Scientist: The target is a barstar (barnase inhibitor) domain-containing protein from Streptosporangiales, possibly just one domain of it: MMSAPRSLPSWLTVTTGRVVDGRACRTRAAFFDEVARALSFPGYFGRNWDALTDCLRDIGAVTLVVEHAEELLAGEPPEQLATLLTVLADAAHDGLTVTLCTGAEQEDTLRERVAAALS

The starting binder is an antibody Fv: VH: QVQLVQSGAEVKKPGASVKVSCKASGYTFTSAIMHWVRQAPGQGLEWMGYINAKIGETKYAQNFQDRVTMTRDTSISTAYMELSRLRSDDTAVYYCARMNLKTLTLVMDYWGQGTTVTVSS VL: DIVMSQSPSSLSASVGDRVTITCKSSQSLFQRVLEQNLLAWYQQKPGKSPKLLIYWASNRQSGVPDRFSGSGSGTDFTLTISSLQPEDFATYYCQQSLKGFTFGQGTKLEIK

Predicted starting complex, target first:
């Protein structure tokens, strides 16, 4: 790495965010657009679940943050969230981590959506 | 500390409806799902459905779909199960059971004491 | 729908015996996101409500004696009581929670 010493304290990092806004990801198509932008997928990204799986495998160990996660795929049938979680879990074997952020008032709602997607 | 207290025994005639209550205490009522499970005399446990206590959404077992209604009143931490068009084979003990969503274990960790419903002509 | 079958339907045993109850599902119970088998075991004594013993096939619920253990994966699961105590005479139910919530038909454990 060709680098100068960092001027920031060790507790503070400034970096390009890998963040999607769940409010912009209420549909599957919108989610694919947002995640492709946030994770810099190639222009040939096929915007389907298999394509997402392949792209996540190729990018390796990254962290994705979903803000307003209670809205993620909220305009889709519950099976779409279940499929997404399966894809993300598979990618986690290659080092992907995912943080679903929501407000305190929405946490139980989000946990219930996740539980329903898993059963 | 978690406690589910159900309403008392009911005797009904065929064709009637019954509504069983389940009052929860010792946990945040809206952070869990409430299941309903019945057990006919000498028989096993039969899952009927659940209600999400926070948002009121329900999922029913297929064989109860057209006769069961599950509701709740969050102001008194109480869940309800109503079964309509009763018949003699609905005679059973009806249980409420909690599923805690904080752990995602997807199990029924606390059960009410049961409510006996007898359907006879 | 996932069908749950328990065996035996009933058995008699003596205090101190090792008892094994089996549960078979019509489909694998492995949940890929949780990386767990969604199989639970419940104990029910006469006139009482069920009590959770085991979750995720092999995890003992808090307060359950260590003589109770669960094992298995996929479609085949086992509940073992290593040294039967007088208070263990009950009916035991397995339950899947992968697709809906379905109980096995139960195994009645009686004192010999």
């Amino acid at each position: 790495m060709m680098s100068a010493p960092r001027s920031l304290p060790s507790w503070l990092t400034v970096t390009t965010g890998r963040v999607v806004d769940g409010r912009a990801c209420r549909t599957r198509a919108a989610f694919f657009d947002e995640v492709a932008r946030a994770l810099s997928f190639p222009g040939y990204f096929g915007r389907n679940w298999d394509a997402l799986t392949d792209c996540l495998r190729d990018i390796g160990a990254v962290t994705l943050v979903v803000e307003h996660a209670e809205e993620l795929l909220a305009g889709e049938p519950p099976e779409q969230l279940a499929t997404l979680l399966t894809v993300l879990a598979d990618a986690a074997h290659d080092g992907l981590t995912v943080t679903l952020c929501t407000g305190a008032e929405q946490e139980d709602t989000l946990r219930e959506r996740v539980a329903a997607a898993l059963s | 500390q978690v406690q589910l207290v159900q309403s008392g025994a009911e005797v009904k005639k065929p064709g009637a409806s019954v509504k069983v209550s389940c009052k929860a205490s010792g946990y945040t009522f809206t952070s869990a799902i409430m299941h309903w499970v019945r057990q006919a005399p000498g028989q096993g446990l039969e899952w009927m459905g659940y209600i999400n206590a926070k948002i009121g959404e329900t999922k029913y077992a297929q064989n109860f779909q057209d006769r069961v209604t599950m509701t709740r009143d969050t102001s008194i931490s109480t869940a309800y199960m109503e079964l309509s068009r009763l018949r003699s084979d609905d005679t059973a003990v009806y249980y409420c059971a909690r599923m805690n969503l904080k752990t995602l274990t997807l199990v029924m960790d606390y059960w009410g004491q049961g409510t006996t419903v007898t359907v006879s002509s | 729908d996932i069908v749950m079958s328990q065996s035996p339907s009933s058995l008699s045993a003596s205090v101190g015996d090792r008892v094994t109850i089996t549960c078979k599902s019509s489909q694998s119970l492995f949940q890929r996101v949780l990386e767990q088998n969604l199989l639970a075991w419940y104990q029910q004594k006469p006139g009482k409500s069920p009590k959770l013993l085991i979750y995720w096939a092999s995890n003992r619920q808090s307060g359950v004696p260590d003589r109770f253990s669960g094992s298995g994966s996929g479609t085949d699961f086992t509940l073992t009581i290593s040294s039967l105590q007088p208070e263990d005479f009950a009916t035991y139910y397995c339950q899947q929670s992968l697709k809906g919530f379905t109980f096995g038909q139960g195994t009645k454990l009686e004192i010999k």

Where do they meet?

Colleague: On a mostly helical surface. Numbering runs sequentially along each chain, with binder residues marked VH or VL and target residues unmarked. CDR-H2 and CDR-H3 meet E112, and CDR-H3 continues past A115 to L118 and S119. CDR-L1 also covers L118 and reaches the stretch from L85 to H93. Every structure and outcome here reflects a computed prediction of the interface rather than a laboratory measurement.

Scientist: What does VL R32I, in CDR-L1, do in the first round?

Colleague: It is predicted to impair binding. The arginine rests against T86 and forms a salt bridge with D90, while the isoleucine variant has no reliable placement. Losing the charge pair may matter in this setting. The start remains the parent sequence.

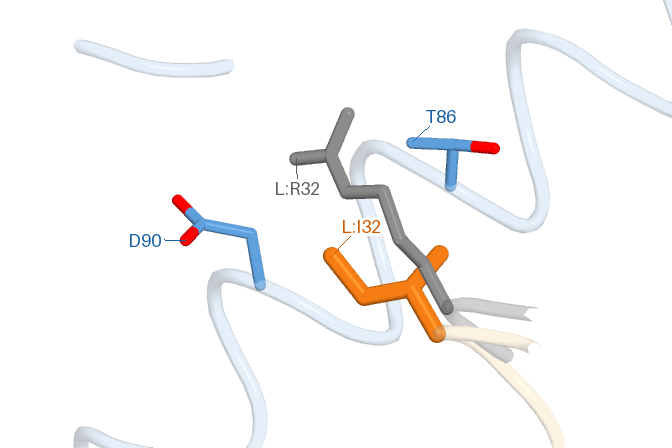
VL R32I is shown near T86 and D90, with the old side chain gray, the new one orange and target residues blue. In every panel, a dashed line is a polar contact in that particular model; the text counts only contacts that most of the models share.

Scientist: And VH N52H, in CDR-H2?

Colleague: That scores above the start and becomes the parent sequence. The asparagine hydrogen-bonds to E112, whereas the histidine only grazes A116. The binder shifts: VH S31 now hydrogen-bonds to E112, VH K102 lies against it, and VH L101 reaches A116. Meanwhile VH K102 loses its salt bridge to D108, and VL Q31 largely releases L118. The benefit probably comes from the rearrangement as a whole.

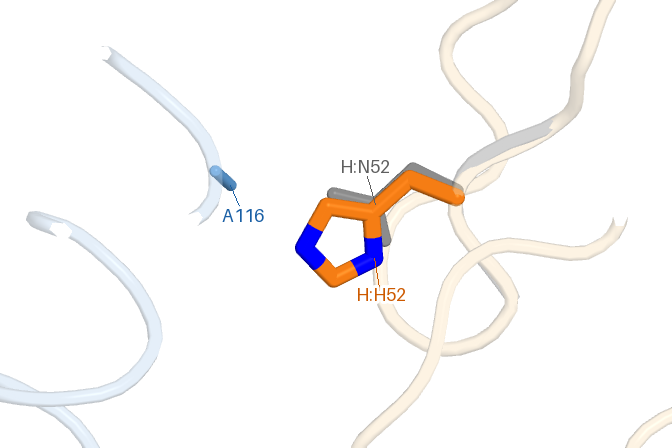
VH N52H is shown beside A116, with the old binder laid onto the new pose.

Scientist: How does VL Q31W fare?

Colleague: It is a far poorer predicted binder. This CDR-L1 glutamine just brushes L118, and with tryptophan no convincing complex emerges. There may be too little room for a large ring.

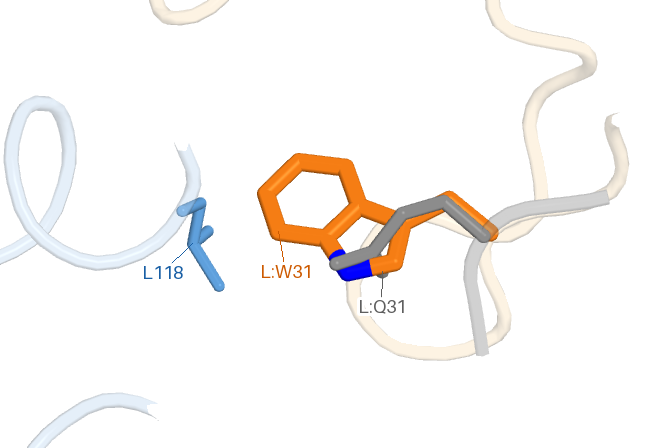
VL Q31W is shown near L118, overlaid on the earlier pose.

Scientist: What about VH T103I + VL R32K?

Colleague: The pair scores below the parent sequence. Lysine keeps the salt bridge to D90, but VH 103 in CDR-H3 loses its faint touch on A115. The binder moves, gaining contacts with E112 and the E105 backbone, among others, while VH S31 loses its hydrogen bond and VH L101 leaves A115 and A116. Neither substitution can be blamed alone.

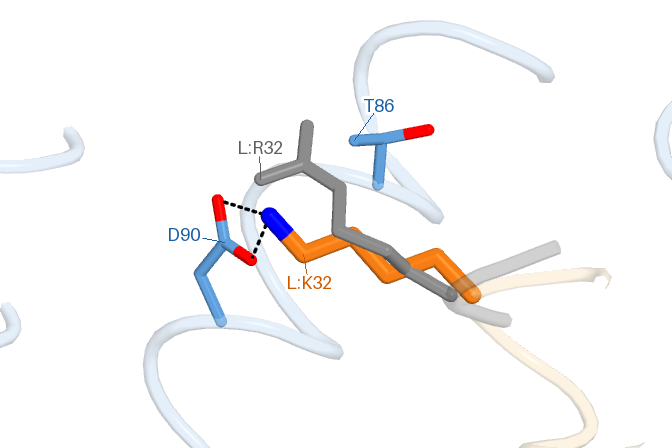
VL R32K is shown with T86 and D90.

Scientist: And VL R32Y by itself?

Colleague: It is far inferior by the score. Tyrosine cannot replace the salt bridge to D90, and the variant's position is uncertain, so I cannot separate the effects of charge and shape.

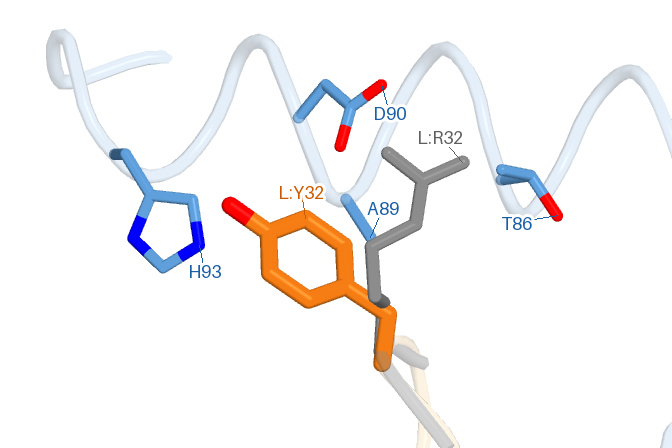
VL R32Y is shown with T86, A89, D90 and H93.

Scientist: What happens with VH L101Y + VH L106H, both in CDR-H3?

Colleague: They are predicted to impair binding severely. VH L101 lies across E112, A115 and A116, and VH L106 sits against L118. With both replaced, no dependable pose remains. Rigid, more polar rings may fit these largely nonpolar spots badly, though either change could be responsible.

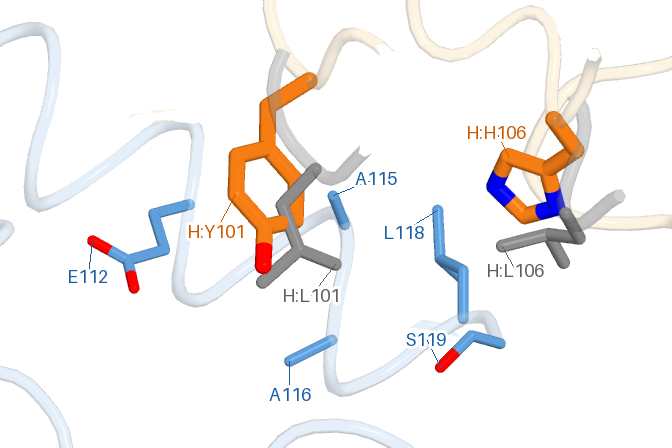
VH L101Y + VH L106H is shown with E112, A115, A116, L118 and S119.

Scientist: What about VH L101N alone?

Colleague: It scores far below the parent sequence. Leucine's contact with E112 and the two alanines gives way to an unresolved interface. Perhaps the amide is costly to bury there without suitable hydrogen-bond partners.

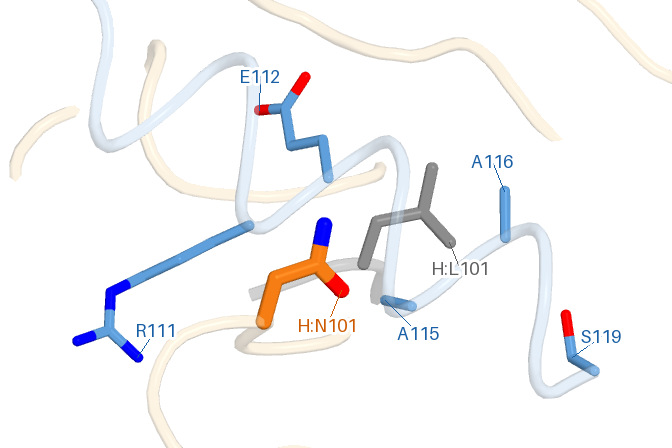
VH L101N is shown with R111, E112, A115, A116 and S119.

Scientist: How about VH K54H + VL Q31I?

Colleague: That makes a much poorer predicted binder. The CDR-H2 lysine only skims T109, as the glutamine does L118, yet the variant cannot be placed reliably. Such light contacts don't explain so large a drop.

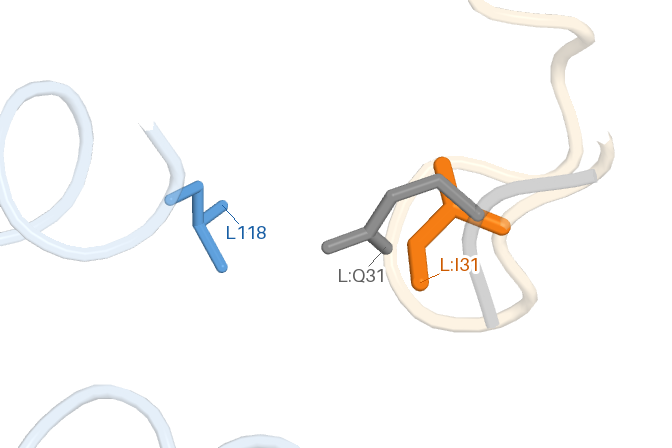
VL Q31I is shown near L118, overlaid on the earlier pose.

Scientist: And VH L101S?

Colleague: It scores about level with the parent sequence, which stays. Serine sits against R111 and E112, giving up the alanines. In the shifted pose, VH H52 replaces VH S31 as the hydrogen-bond partner of E112, and VH K54 bonds to the E105 backbone. Those contacts may compensate, so leucine is not the only workable residue here.

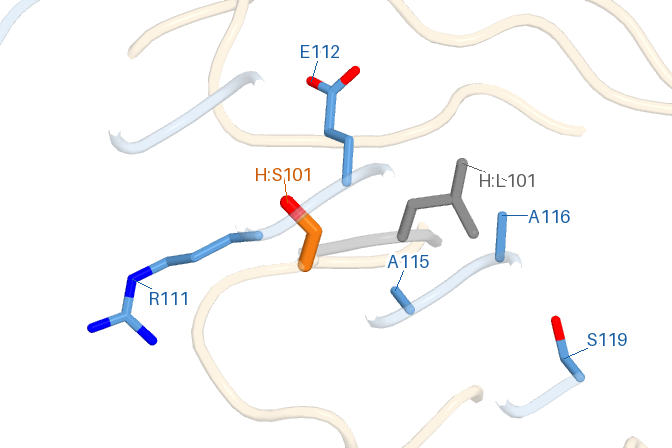
VH L101S is shown with R111, E112, A115, A116 and S119.

Scientist: What does VH L106G do?

Colleague: It is predicted to impair binding greatly. Glycine removes the side chain that meets L118, and no trustworthy pose results. Lost hydrophobic contact and a floppier CDR-H3 are both plausible causes.

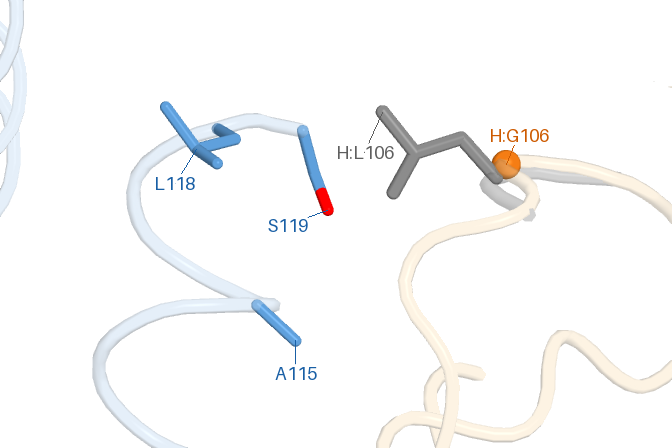
VH L106G is shown with A115, L118 and S119, overlaid on the earlier pose.

Scientist: And VL V33I, in CDR-L1?

Colleague: By the score, it is inferior. Valine contacts L85 and L118; isoleucine keeps both and adds T86. The contacts don't account for the decline, but touching more of the target evidently need not help.

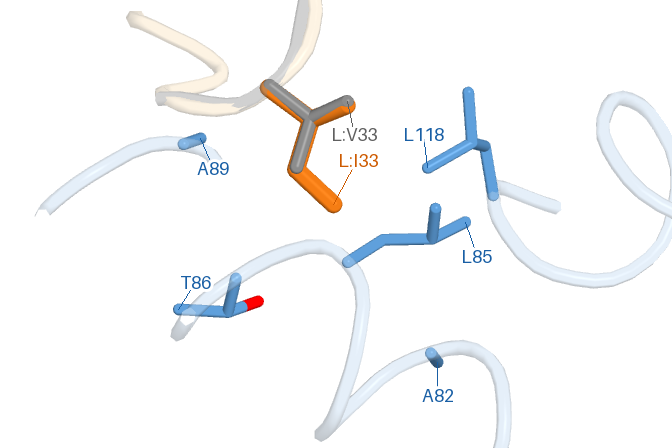
VL V33I is shown with A82, L85, T86, A89 and L118.

Scientist: How does VH L101W + VL R32H compare?

Colleague: It scores far below the parent sequence, with no clear binding mode. It replaces both the leucine over A115 and A116 and the arginine paired with D90. Either ring could be a poor fit.

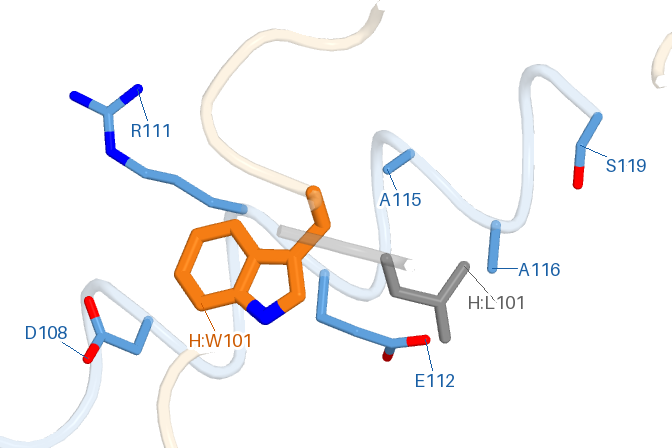
VH L101W is shown with D108, R111, E112, A115, A116 and S119.

Scientist: What about VL L34F?

Colleague: It is a far poorer predicted binder. This CDR-L1 leucine nestles against L118, while the phenylalanine variant has no credible placement. Both side chains are hydrophobic, which suggests that size and shape matter here.

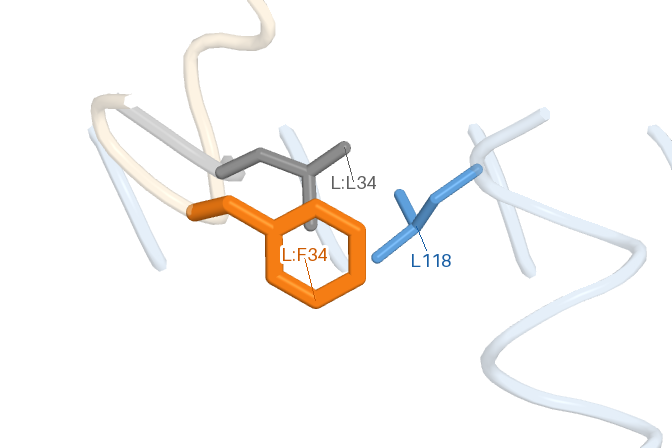
VL L34F is shown beside L118.

Scientist: And VH E57I, in CDR-H2?

Colleague: That is much inferior by the score. The glutamate leans on P78, and with isoleucine the pose becomes uncertain. A nonpolar side chain could suit proline, so this contact offers no explanation.

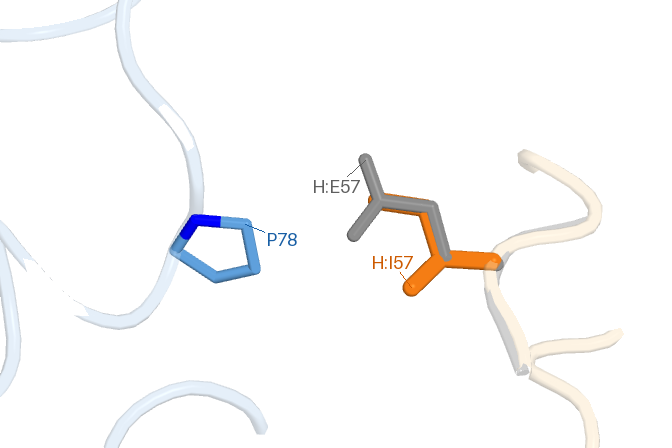
VH E57I is shown near P78, overlaid on the earlier pose.

Scientist: What does VL R32I do on the current parent sequence?

Colleague: Here it is predicted to improve binding, and it is carried forward. The salt bridge gives way to isoleucine lying against A89 and D90. The same substitution scores below its parent in the first round, and the backgrounds differ only by VH N52H. The shifted pose presumably lets a compact hydrophobic side chain fit.

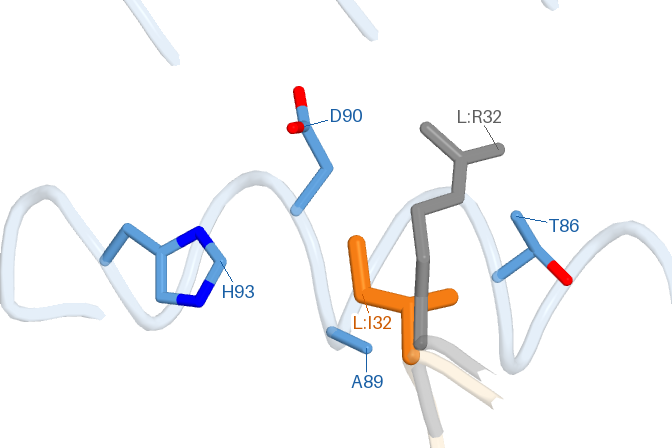
VL R32I is shown with T86, A89, D90 and H93.

Scientist: And VH E57I + VH M99Q?

Colleague: The pair is superior by the score and joins the parent sequence. Isoleucine settles onto P78, which the glutamate now only grazes. In CDR-H3, glutamine turns methionine's faint contact with S119 into a hydrogen bond, and VH Y50 gains one to the S119 backbone. This contrasts with VH E57I alone, but VL R32I is also present now, so VH M99Q cannot take sole credit.

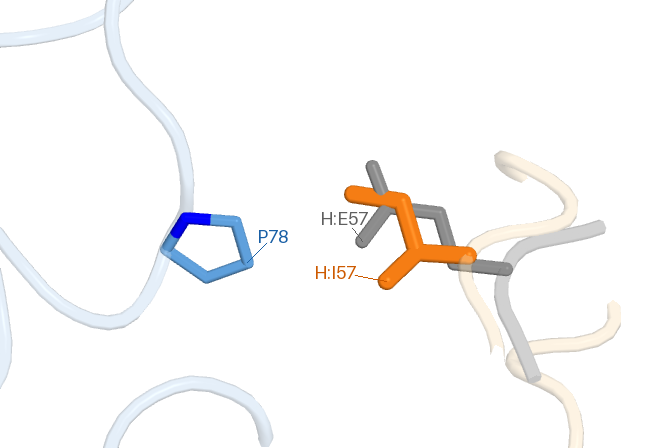
VH E57I is shown beside P78.

Scientist: What about VH S31T + VH Y50N?

Colleague: It scores below the parent sequence. In CDR-H1, threonine touches E112 without serine's hydrogen bond. The shorter asparagine loses tyrosine's packing and hydrogen bond at S119, although VH L106 now reaches that residue. Either loss could explain the result.

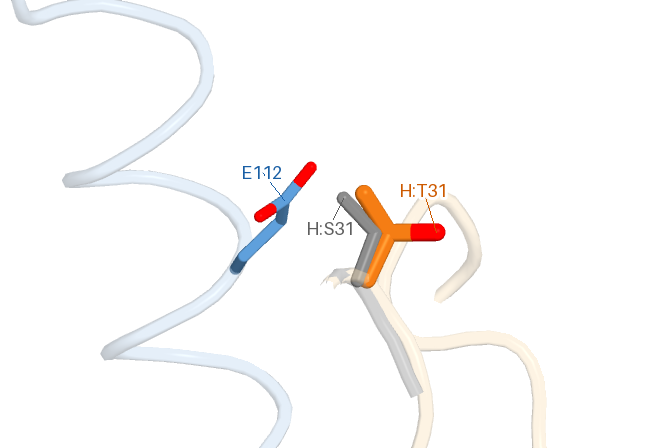
VH S31T is shown beside E112.

Scientist: Which variant ranks highest overall?

Colleague: The one carrying VH N52H + VH E57I + VH M99Q + VL R32I, a far better predicted binder than the start, with a confidently modelled interface: VH: QVQLVQSGAEVKKPGASVKVSCKASGYTFTSAIMHWVRQAPGQGLEWMGYIHAKIGITKYAQNFQDRVTMTRDTSISTAYMELSRLRSDDTAVYYCARQNLKTLTLVMDYWGQGTTVTVSS VL: DIVMSQSPSSLSASVGDRVTITCKSSQSLFQIVLEQNLLAWYQQKPGKSPKLLIYWASNRQSGVPDRFSGSGSGTDFTLTISSLQPEDFATYYCQQSLKGFTFGQGTKLEIK

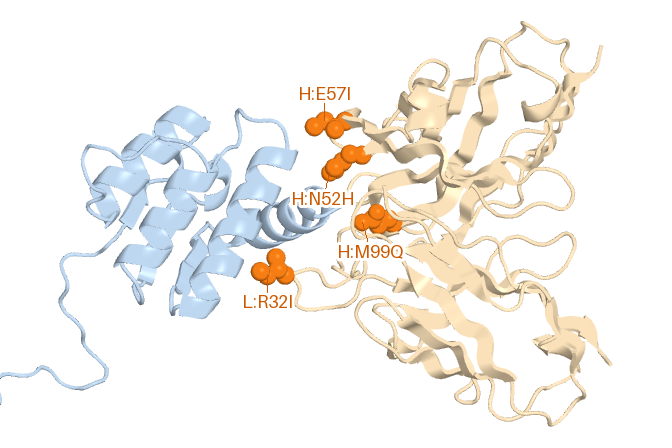
The final complex is shown with the target pale blue, the binder pale orange and side chains that differ from the start as orange spheres.

Scientist: So what does this target want from a binder?

Colleague: The predictions favor closely fitted aliphatic side chains on its helices. VH L106, VL V33 and VL L34 surround L118, with the valine also meeting L85. VH I33, VH L101 and VH L104 cover the A115 and A116 patch. Hydrogen bonds complete the site, from VH S31 to E112 and from VH Y50 and VH Q99 to S119.

Some preferences depend on context. VL I32, against A89, D90 and H93, is favored with VH H52 present, and VH I57 on P78 is favored alongside VH Q99 and VL I32.

The predictions disfavor the aromatic rings tried at VL 31, 32 and 34, a larger side chain at VL 33, glycine at VH 106, and asparagine at VH 101, although serine is tolerated there.